A nanobody against a ribonuclease H-like protein from Marmota flaviventris

The starting design is a 120-residue nanobody (VHH) that rests all three of its CDR loops on the target, a ribonuclease H-like protein from Marmota flaviventris. All structures and binding outcomes described here are predictions, and none has been measured. Residues are numbered sequentially along each chain, not by an antibody convention.

Target sequence: MLDIIQGTRLDLTDIPLTIRDADLYTDGSSYVRDGIRYAGAAVVTGQKEVIWSQALPRGSSAQKAEIIAVTQALRWAKGKRVNIYTDSNYAFATAHVHGQIYKQRGLLTSDGKTIKNKQEILELLEAIWLPDKLAIIHWPGHRKDDSPQTQGNNLADQTARKIAL

Starting design: QVQLQESGGGLVQAGGSLRLSCAASGSISRFFWTGWYRQAPGKQRELLASIFSSGTKLYADSVKDRFTISRDNAKNTVYLQINSLKPEDTAVYYCNSLEMRGGRILGDYWGQGTQVTVSS

Computed backbone of the complex, before any changes:
């Protein structure tokens, strides 16, 4: 009975892995230009390679874009040991805490109370299982230092903003 | 089973400050996440601030310039410093701590709340 639930991955952490195959940086962007809301999402590597980017439907929120970017990083990392960096408080807290709270309360599977970005959160929680080892780390945005994390976060931001059109 | 107890609430004039405490009956190093909420009469419970095991702190936009979350592992206590208080901050304040493993909630602990009342 309880053994069905033991499929939960035990190595999810918010502390960077020392032994890993890649560092990934994610960002989502949503902004208004000439009365139109553009949105985009991107995933880049620590070697400054854009491994995924996409324009999202017009009107998409920044929060939706941020969740999608993390989900795509997880999908790319299938079978890998990875650190995934985000500057999104929303995506970070959803992946680690609030997604599990919603799941525990049945808010992701029933026609009860509707939560914001329900489909995107469902996909995120499914994708979390794809990497072999996983850290999802919050890195504050808009930093000016020369660290690899800041460089990766800035590139993800630039890419997400550009692809949004 | 871990018990959480909030304290530090009370009556304060607008512009004042309080430090709320969330004391745990055991080691807080076992918690992945602790959040401070408030609930005013007739309103929904609102997450204000949280602290992760990594030390990462997140704040609601409504309070990010006035509230500070911190923790003291030696005292097994998480604090919420609430400054520049307004009558709109009047509410019962709750702490919630989660014990998590692999993204799964193993323990979900709430305190009983502490009342904060801000007068003009």
């Amino acid at each position: 009975m309880l053994d069905i639930i033991q499929g939960t991955r035990l190595d999810l952490t918010d502390i960077p892995l020392t032994i890993r195959d890649a560092d990934l940086y994610t960002d989502g962007s949503s902004y208004v230009r000439d009365g139109i809301r553009y949105a985009g999402a991107a995933v880049v590597t620590g070697q400054k390679e854009v491994i995924w980017s996409q324009a999202l439907p017009r009107g998409s929120s920044a929060q939706k874009a941020e969740i999608i970017a993390v989900t795509q990083a997880l999908r790319w990392a299938k079978g890998k040991r990875v650190n995934i960096y985000t500057d999104s408080n929303y995506a970070f807290a959803t992946a680690h805490v609030h997604g599990q709270i919603y799941k525990q309360r049945g808010l992701l599977t029933s026609d009860g109370k509707t939560i914001k970005n329900k489909q995107e959160i469902l996909e995120l929680l499914e994708a979390i299982w794809l990497p072999d080892k996983l850290a999802i780390i919050h890195w504050p945005g808009h930093r000016k230092d020369d660290s690899p994390q800041t460089q990766g976060n800035n590139l993800a931001d630039q890419t997400a903003r550009k692809i949004a059109l | 089973q871990v018990q959480l107890q909030e304290s530090g609430g009370g009556l304060v004039q607008a512009g004042g400050s309080l430090r709320l405490s969330c004391a745990a009956s055991g080691s807080i190093s076992r918690f992945f996440w602790t959040g401070w909420y408030r609930q005013a009469p007739g309103k929904q419970r609102e997450l204000l601030a949280s602290i992760f095991s990594s030390g990462t702190k997140l704040y609601a936009d409504s309070v990010k310039d006035r509230f500070t979350i911190s923790r003291d592992n030696a005292k097994n206590t998480v604090y919420l410093q609430i400054n520049s208080l307004k009558p709109e901050d009047t509410a019962v304040y709750y702490c919630n701590s989660l014990e998590m493993r692999g993204g799964r909630i193993l323990g979900d602990y709430w305190g009983q709340g502490t009342q904060v009342t801000v007068s003009s």

In CDR1, binder F32 lies against target D14, H96 and V97, and binder W33 against target V97 and H98. In CDR2, F52 covers target F92, A93 and V97, S54 hydrogen-bonds to target D14, and T56 and L58 touch target F92 and N89, respectively. In CDR3, L98, M100 and I105 share a helical patch formed by target V97, Q100 and I101, while R101 and R104 reach the target's N-terminal loop. Each step mutates the incumbent, the best design so far.

Step 1 introduces R101->Y + G102->F in CDR3, and the modelled interface deteriorates sharply. In the incumbent, R101 rests on target L10 and G102 forms a main-chain hydrogen bond with target R9. The variant cannot be placed reliably, so its contacts are unknown. Aromatic bulk may disturb the backbone pairing, but neither mutation is tested alone.

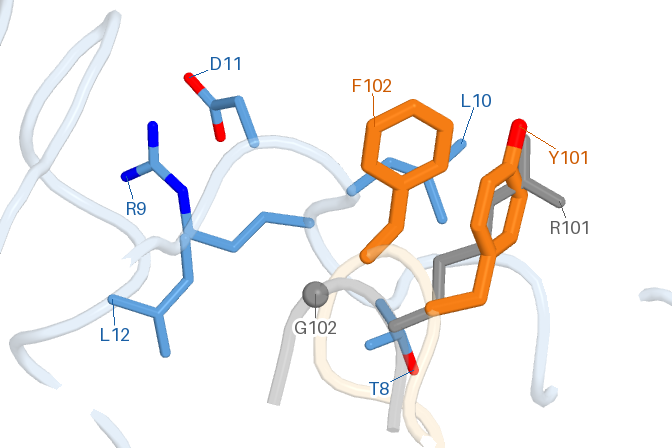
R101->Y + G102->F overlaid on the earlier pose, with old side chains in gray, new ones in orange and target T8 to L12 in blue. Only one of the repeated predictions is pictured each time, with dashes for its possible hydrogen bonds; the text counts only contacts that most of the models share.

In step 2, M100->L + R101->E is predicted to be strongly deleterious. The mutations put a branched side chain where methionine meets target V97 and Q100, and reverse the charge beside target L10. Either could matter, and there is no dependable pose to distinguish them.

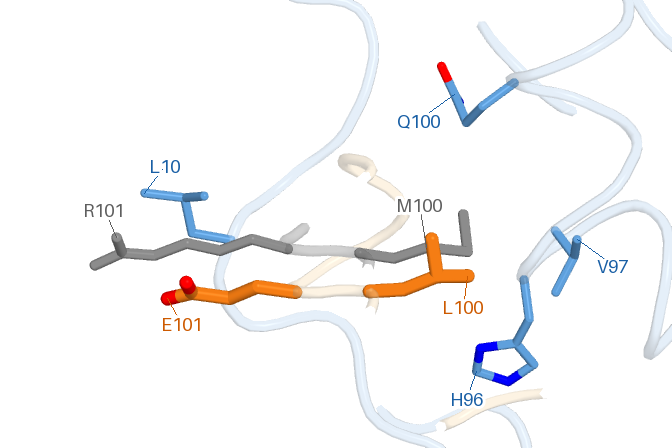
M100->L + R101->E with target L10, H96, V97 and Q100.

With R101->G + R104->L, step 3, computed binding goes down steeply. The original arginines lie against target L10 and T8, respectively, whereas the variant's position is uncertain. Glycine removes a packing side chain and loosens the backbone, and the loop also loses positive charge.

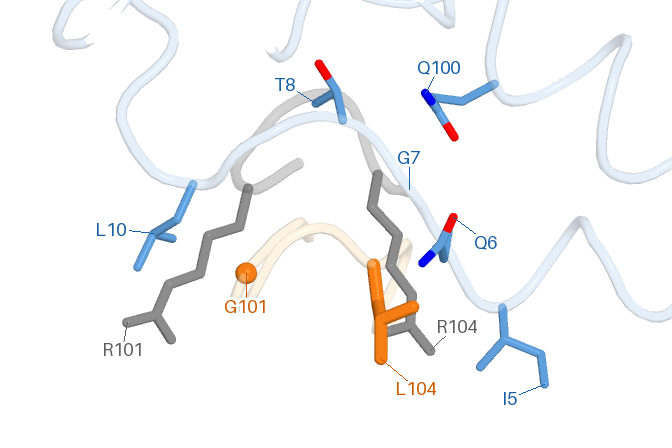
R101->G + R104->L near target Q6, T8, L10 and Q100.

Step 4 tests I105->Q, and the variant is predicted to bind far more weakly. Binder I105 sits against target Q100 and I101, and no reliable arrangement emerges with glutamine. A polar amide is presumably a poor substitute for a hydrocarbon side chain next to the target isoleucine.

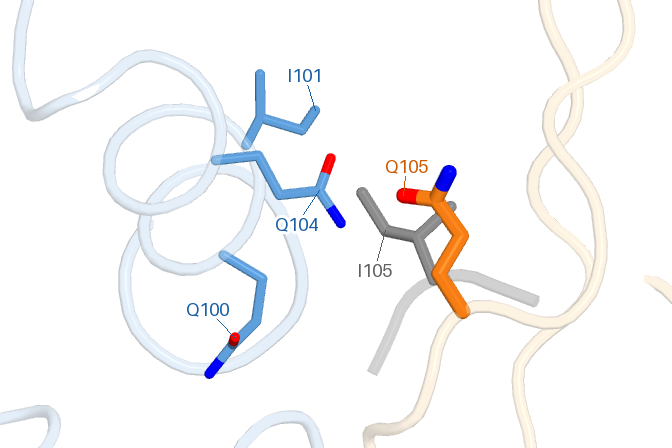
I105->Q beside target Q100, I101 and Q104.

M100->W, in step 5, is computed to be unfavorable. Flexible methionine fits against target V97 and Q100, where a large, rigid indole may be harder to accommodate. The model does not establish where the tryptophan would lie.

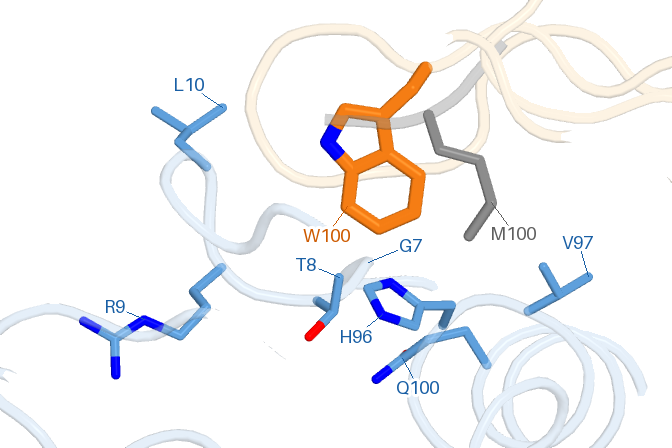
M100->W with target residues including L10, H96, V97 and Q100.

Step 6 combines L98->F + R104->F, and computed binding drops a long way. Binder L98 originally contacts target I101, and binder R104 target T8. The variant has no well-defined pose, so it is unclear which of the added rings is poorly tolerated.

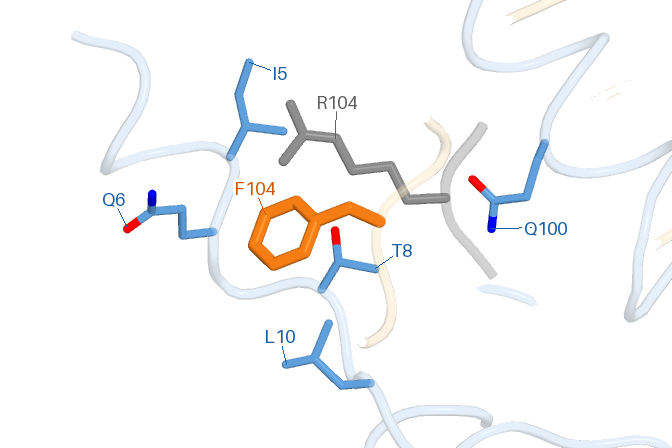
R104->F superposed on the earlier pose, near target I5, Q6, T8 and L10.

In step 7, the CDR2 mutations F52->Y + L58->K are computed to be highly unfavorable. The first adds a hydroxyl to a ring that covers nonpolar target F92, A93 and V97, and the second puts a charge beside target N89. Burying either group could be costly, although the new contacts are unresolved.

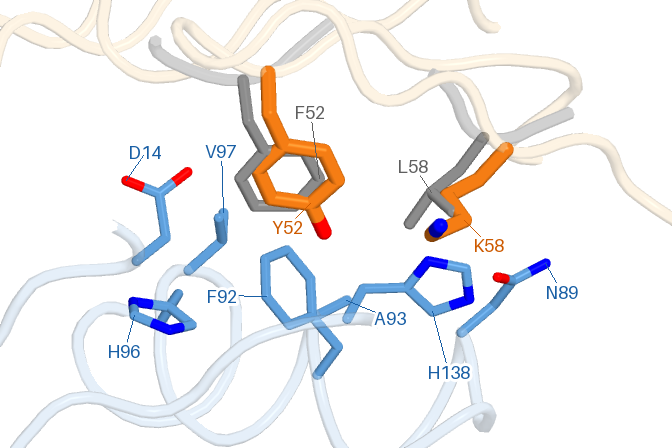
F52->Y + L58->K near target N89, F92, A93 and V97.

Step 8 makes G102->E + G103->A, and the modelled interface deteriorates severely. The incumbent's glycines hydrogen-bond through their backbones, G102 to target R9 and G103 to target Q100, while the variant finds no convincing placement. Glycine allows tight turns and close approach, which side chains here may obstruct.

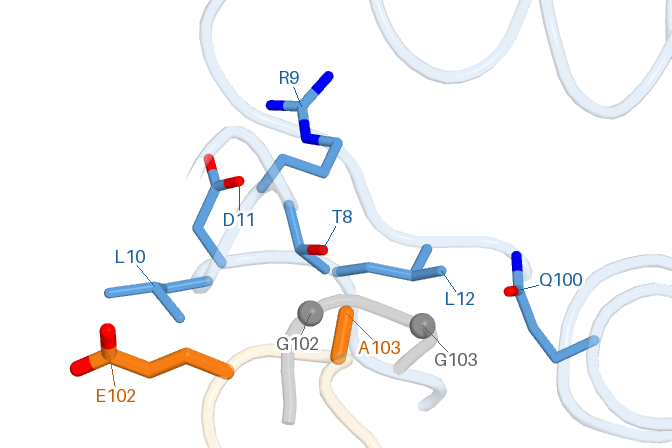
G102->E + G103->A overlaid on the earlier pose, with target T8 to L12 and Q100.

R104->L alone, step 9, is predicted to be about neutral. Leucine touches target Q6 and L10, where arginine touched T8. Binder G103 trades its hydrogen bond to target Q100 for a main-chain bond with target R9, and binder M100 leaves target V97. This tolerance suggests that the loss in step 3 comes from R101->G, alone or in combination. The starting design remains the incumbent.

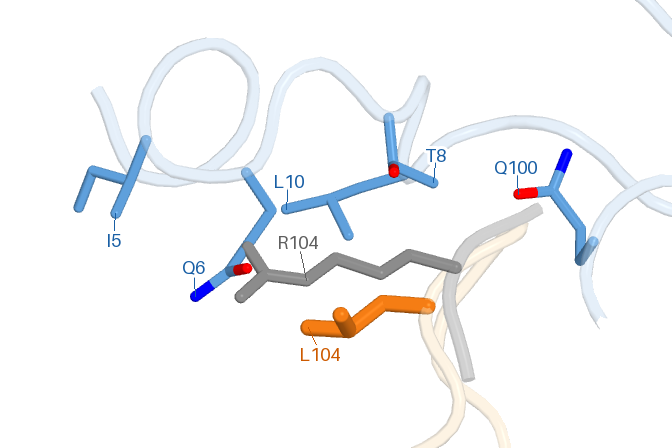
R104->L with target I5, Q6, T8, L10 and Q100.

The step 10 variant, L58->T, is predicted to bind more weakly. Leucine reaches target N89, and the shorter, more polar threonine may cover that surface less well. Its placement is too uncertain to confirm this.

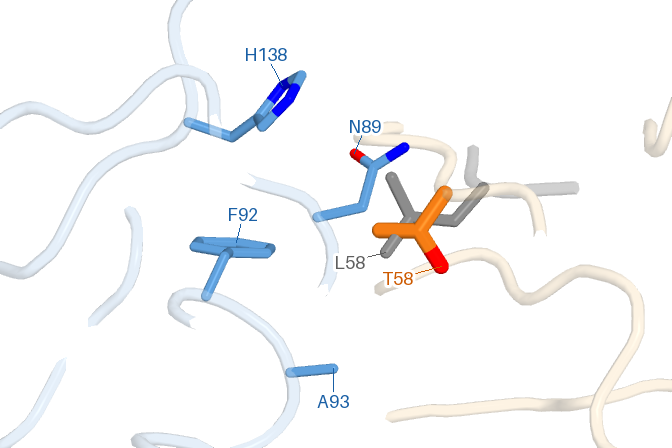
L58->T beside target N89, F92, A93 and H138.

In step 11, F52->W is predicted to be strongly deleterious. The phenyl ring's seat on target F92, A93 and V97 gives way to an unresolved pose. Together with step 7, this suggests little room for a larger side chain, though only the present step isolates the position.

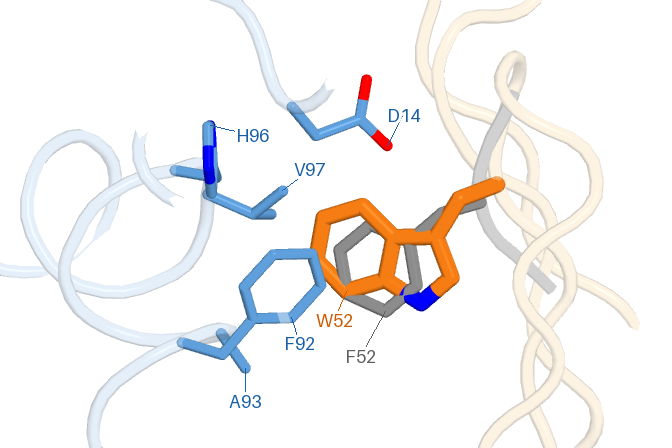
F52->W with target D14, F92, A93, H96 and V97.

Step 12 introduces L58->Y, and the modelled interface improves greatly. Whereas leucine touched target N89, tyrosine lies across target Y90, A93 and H98, and the nanobody shifts. Binder W33 and S50 gain hydrogen bonds to target H98, and binder framework residue L47 settles against the same histidine. In exchange, binder S54 loses its bond to target D14, and binder M100 and I105 leave target Q100. The broad aromatic ring appears to support a pose that encloses target H98, outweighing those losses. This variant becomes the incumbent.

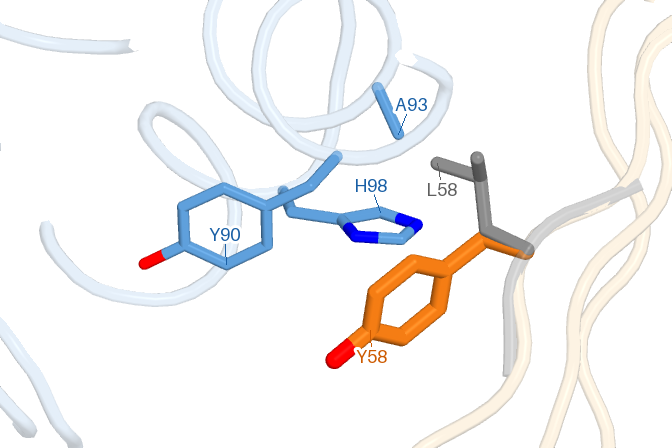
L58->Y with the two binders superposed, showing target Y90, A93 and H98.

Step 13 applies K57->A + Y58->L, and computed binding goes down sharply. The pose moves again: leucine returns to target N89 and binder S54 regains target D14, while binder W33 and S50 lose their bonds to target H98 and binder F52 leaves target A93. Binder K57 had a backbone hydrogen bond to target N89, but alanine makes no consistent contact. The partial reversal of step 12 points to the loss of tyrosine, although K57->A may contribute.

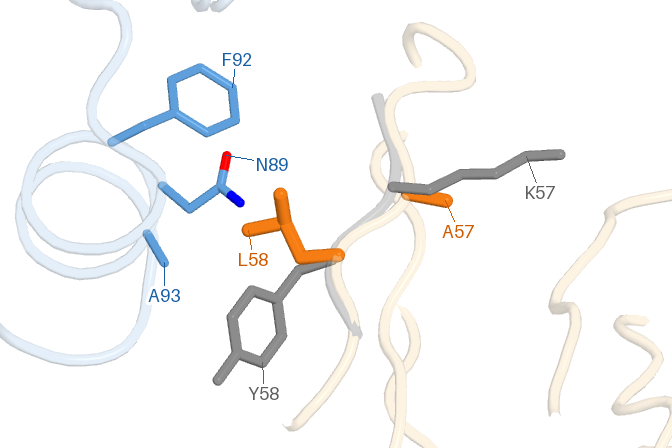
K57->A + Y58->L with the two binders superposed, showing target N89, F92 and A93.

G102->F + R104->N, in step 14, is computed to be unfavorable. In this incumbent, G102 only grazes target R9, L10 and L12. Phenylalanine contacts target D11 and T13 and pairs its backbone with that of D11. Asparagine keeps the arginine's contact with target L10 but not its hydrogen bond to the target Q6 backbone. Binder G103 switches its main-chain pairing from target T8 and R9 to L12, and binder R45 gains a backbone bond to target R105. The new contacts apparently do not make up for the old alignment of the loop.

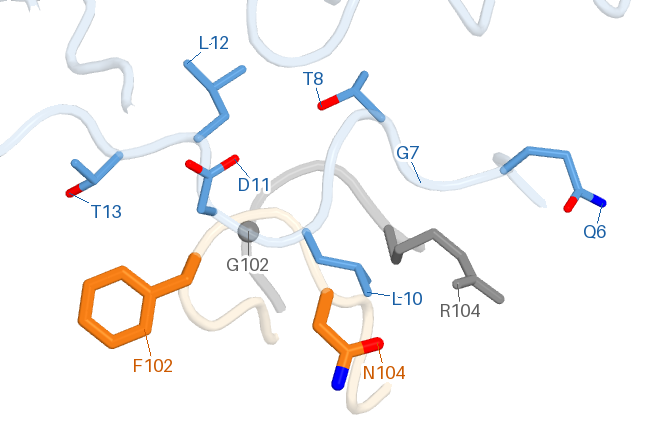
G102->F + R104->N near target Q6, T8 and L10 to T13.

Step 15 tests G102->L alone, and the variant is predicted to bind more weakly. Leucine finds no stable partner on the target. Binder G103 again loses its main-chain bonds with target T8 and R9, and binder R45 again bonds to target R105. This shared pattern suggests that a bulky residue at binder position 102 pulls its neighbor out of register.

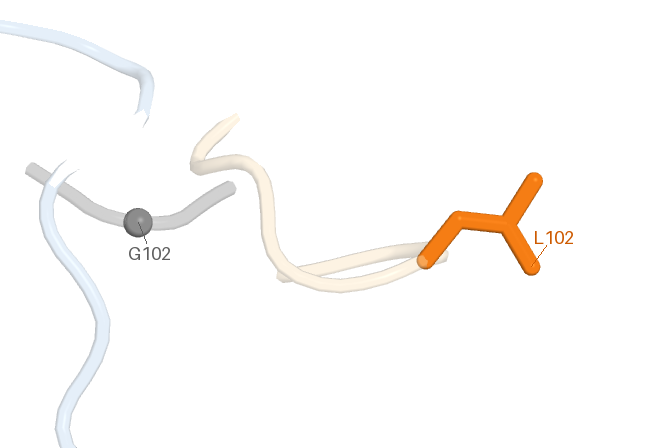
G102->L with the two binders superposed and no target residue near enough to draw.

With the CDR1 mutations F32->Y + W33->Y, step 16, computed binding goes up. Binder Y32 stays against target D14 and V97 and adds a hydrogen bond to D14, while giving up target H96. Binder Y33 keeps the tryptophan's packing on target V97 and H98 and its hydrogen bond to H98, but no longer reaches target I101. Binder Q44 also gains a main-chain bond with target S110. A tyrosine hydroxyl suits an aspartate partner and may explain the gain, but neither mutation is isolated. Both are carried into the new incumbent.

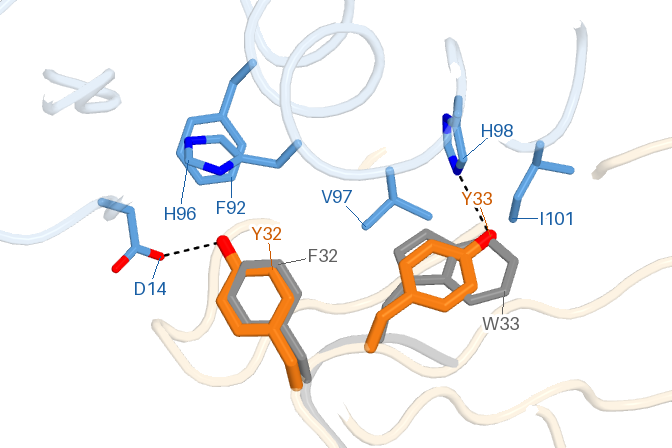
F32->Y + W33->Y near target D14, H96, V97, H98 and I101.

In step 17, Y33->H is predicted to be strongly deleterious. Histidine retains target V97 but neither touches nor hydrogen-bonds to target H98. The nanobody shifts, and binder Y32 moves from target D14 and V97 to target T13 and H96, hydrogen-bonding to the latter. The smaller ring probably cannot span the distance to target H98 that tryptophan and tyrosine both cover.

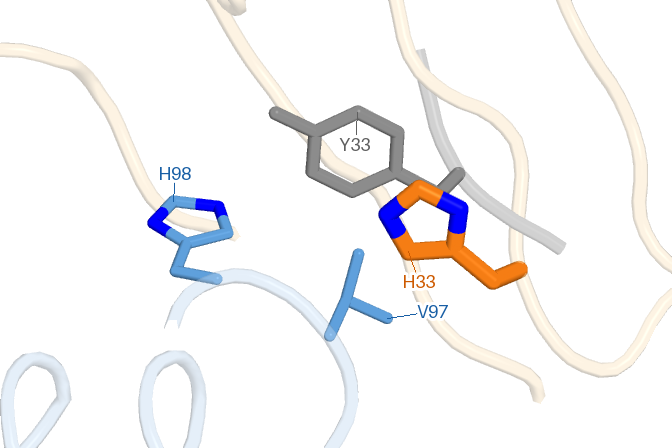
Y33->H beside target V97 and H98.

The best design overall is that of step 16, which carries F32->Y + W33->Y + L58->Y. Its interface is modelled with confidence, and it is predicted to bind far more tightly than the starting design.

Final design: QVQLQESGGGLVQAGGSLRLSCAASGSISRFYYTGWYRQAPGKQRELLASIFSSGTKYYADSVKDRFTISRDNAKNTVYLQINSLKPEDTAVYYCNSLEMRGGRILGDYWGQGTQVTVSS

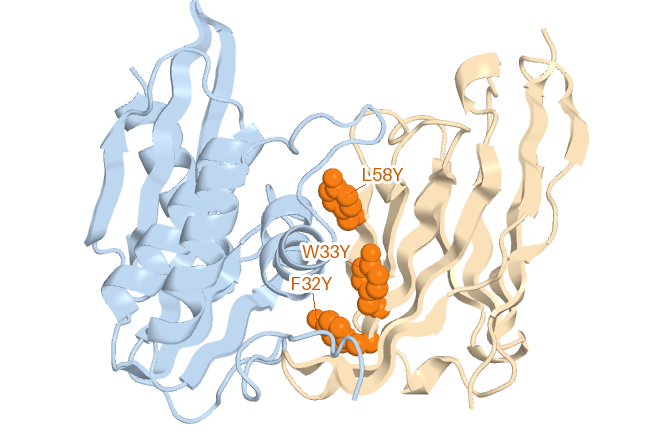
The whole final complex, with the target in pale blue, the binder in pale orange and side chains that differ from the start as orange spheres.

The predictions favor a binder that covers the target's helical surface from N89 to H98 with aromatic rings and supplies hydrogen-bond partners for H98. Binder Y58 has the clearest individual support, and binder L47 and S50 help it surround the histidine. Binder position 33 suits a long aromatic side chain that can hydrogen-bond, position 52 suits phenylalanine over the nonpolar patch, and tyrosine at position 32 can engage target D14. In CDR3, the models favor keeping G102 and G103, with the latter's backbone paired to target T8 and R9. In the framework, binder K43 and D61 form salt bridges with target D111 and K116, respectively, though their contribution is untested.

The changes to avoid in the binder, according to the predictions, are shorter side chains such as histidine at 33 or threonine at 58, added bulk at 52, 100 or 102, and glutamine at 105. Every variant replacing R101 also fares poorly, although each carries a second mutation. Position 104 tolerates leucine in the starting design, without a predicted gain.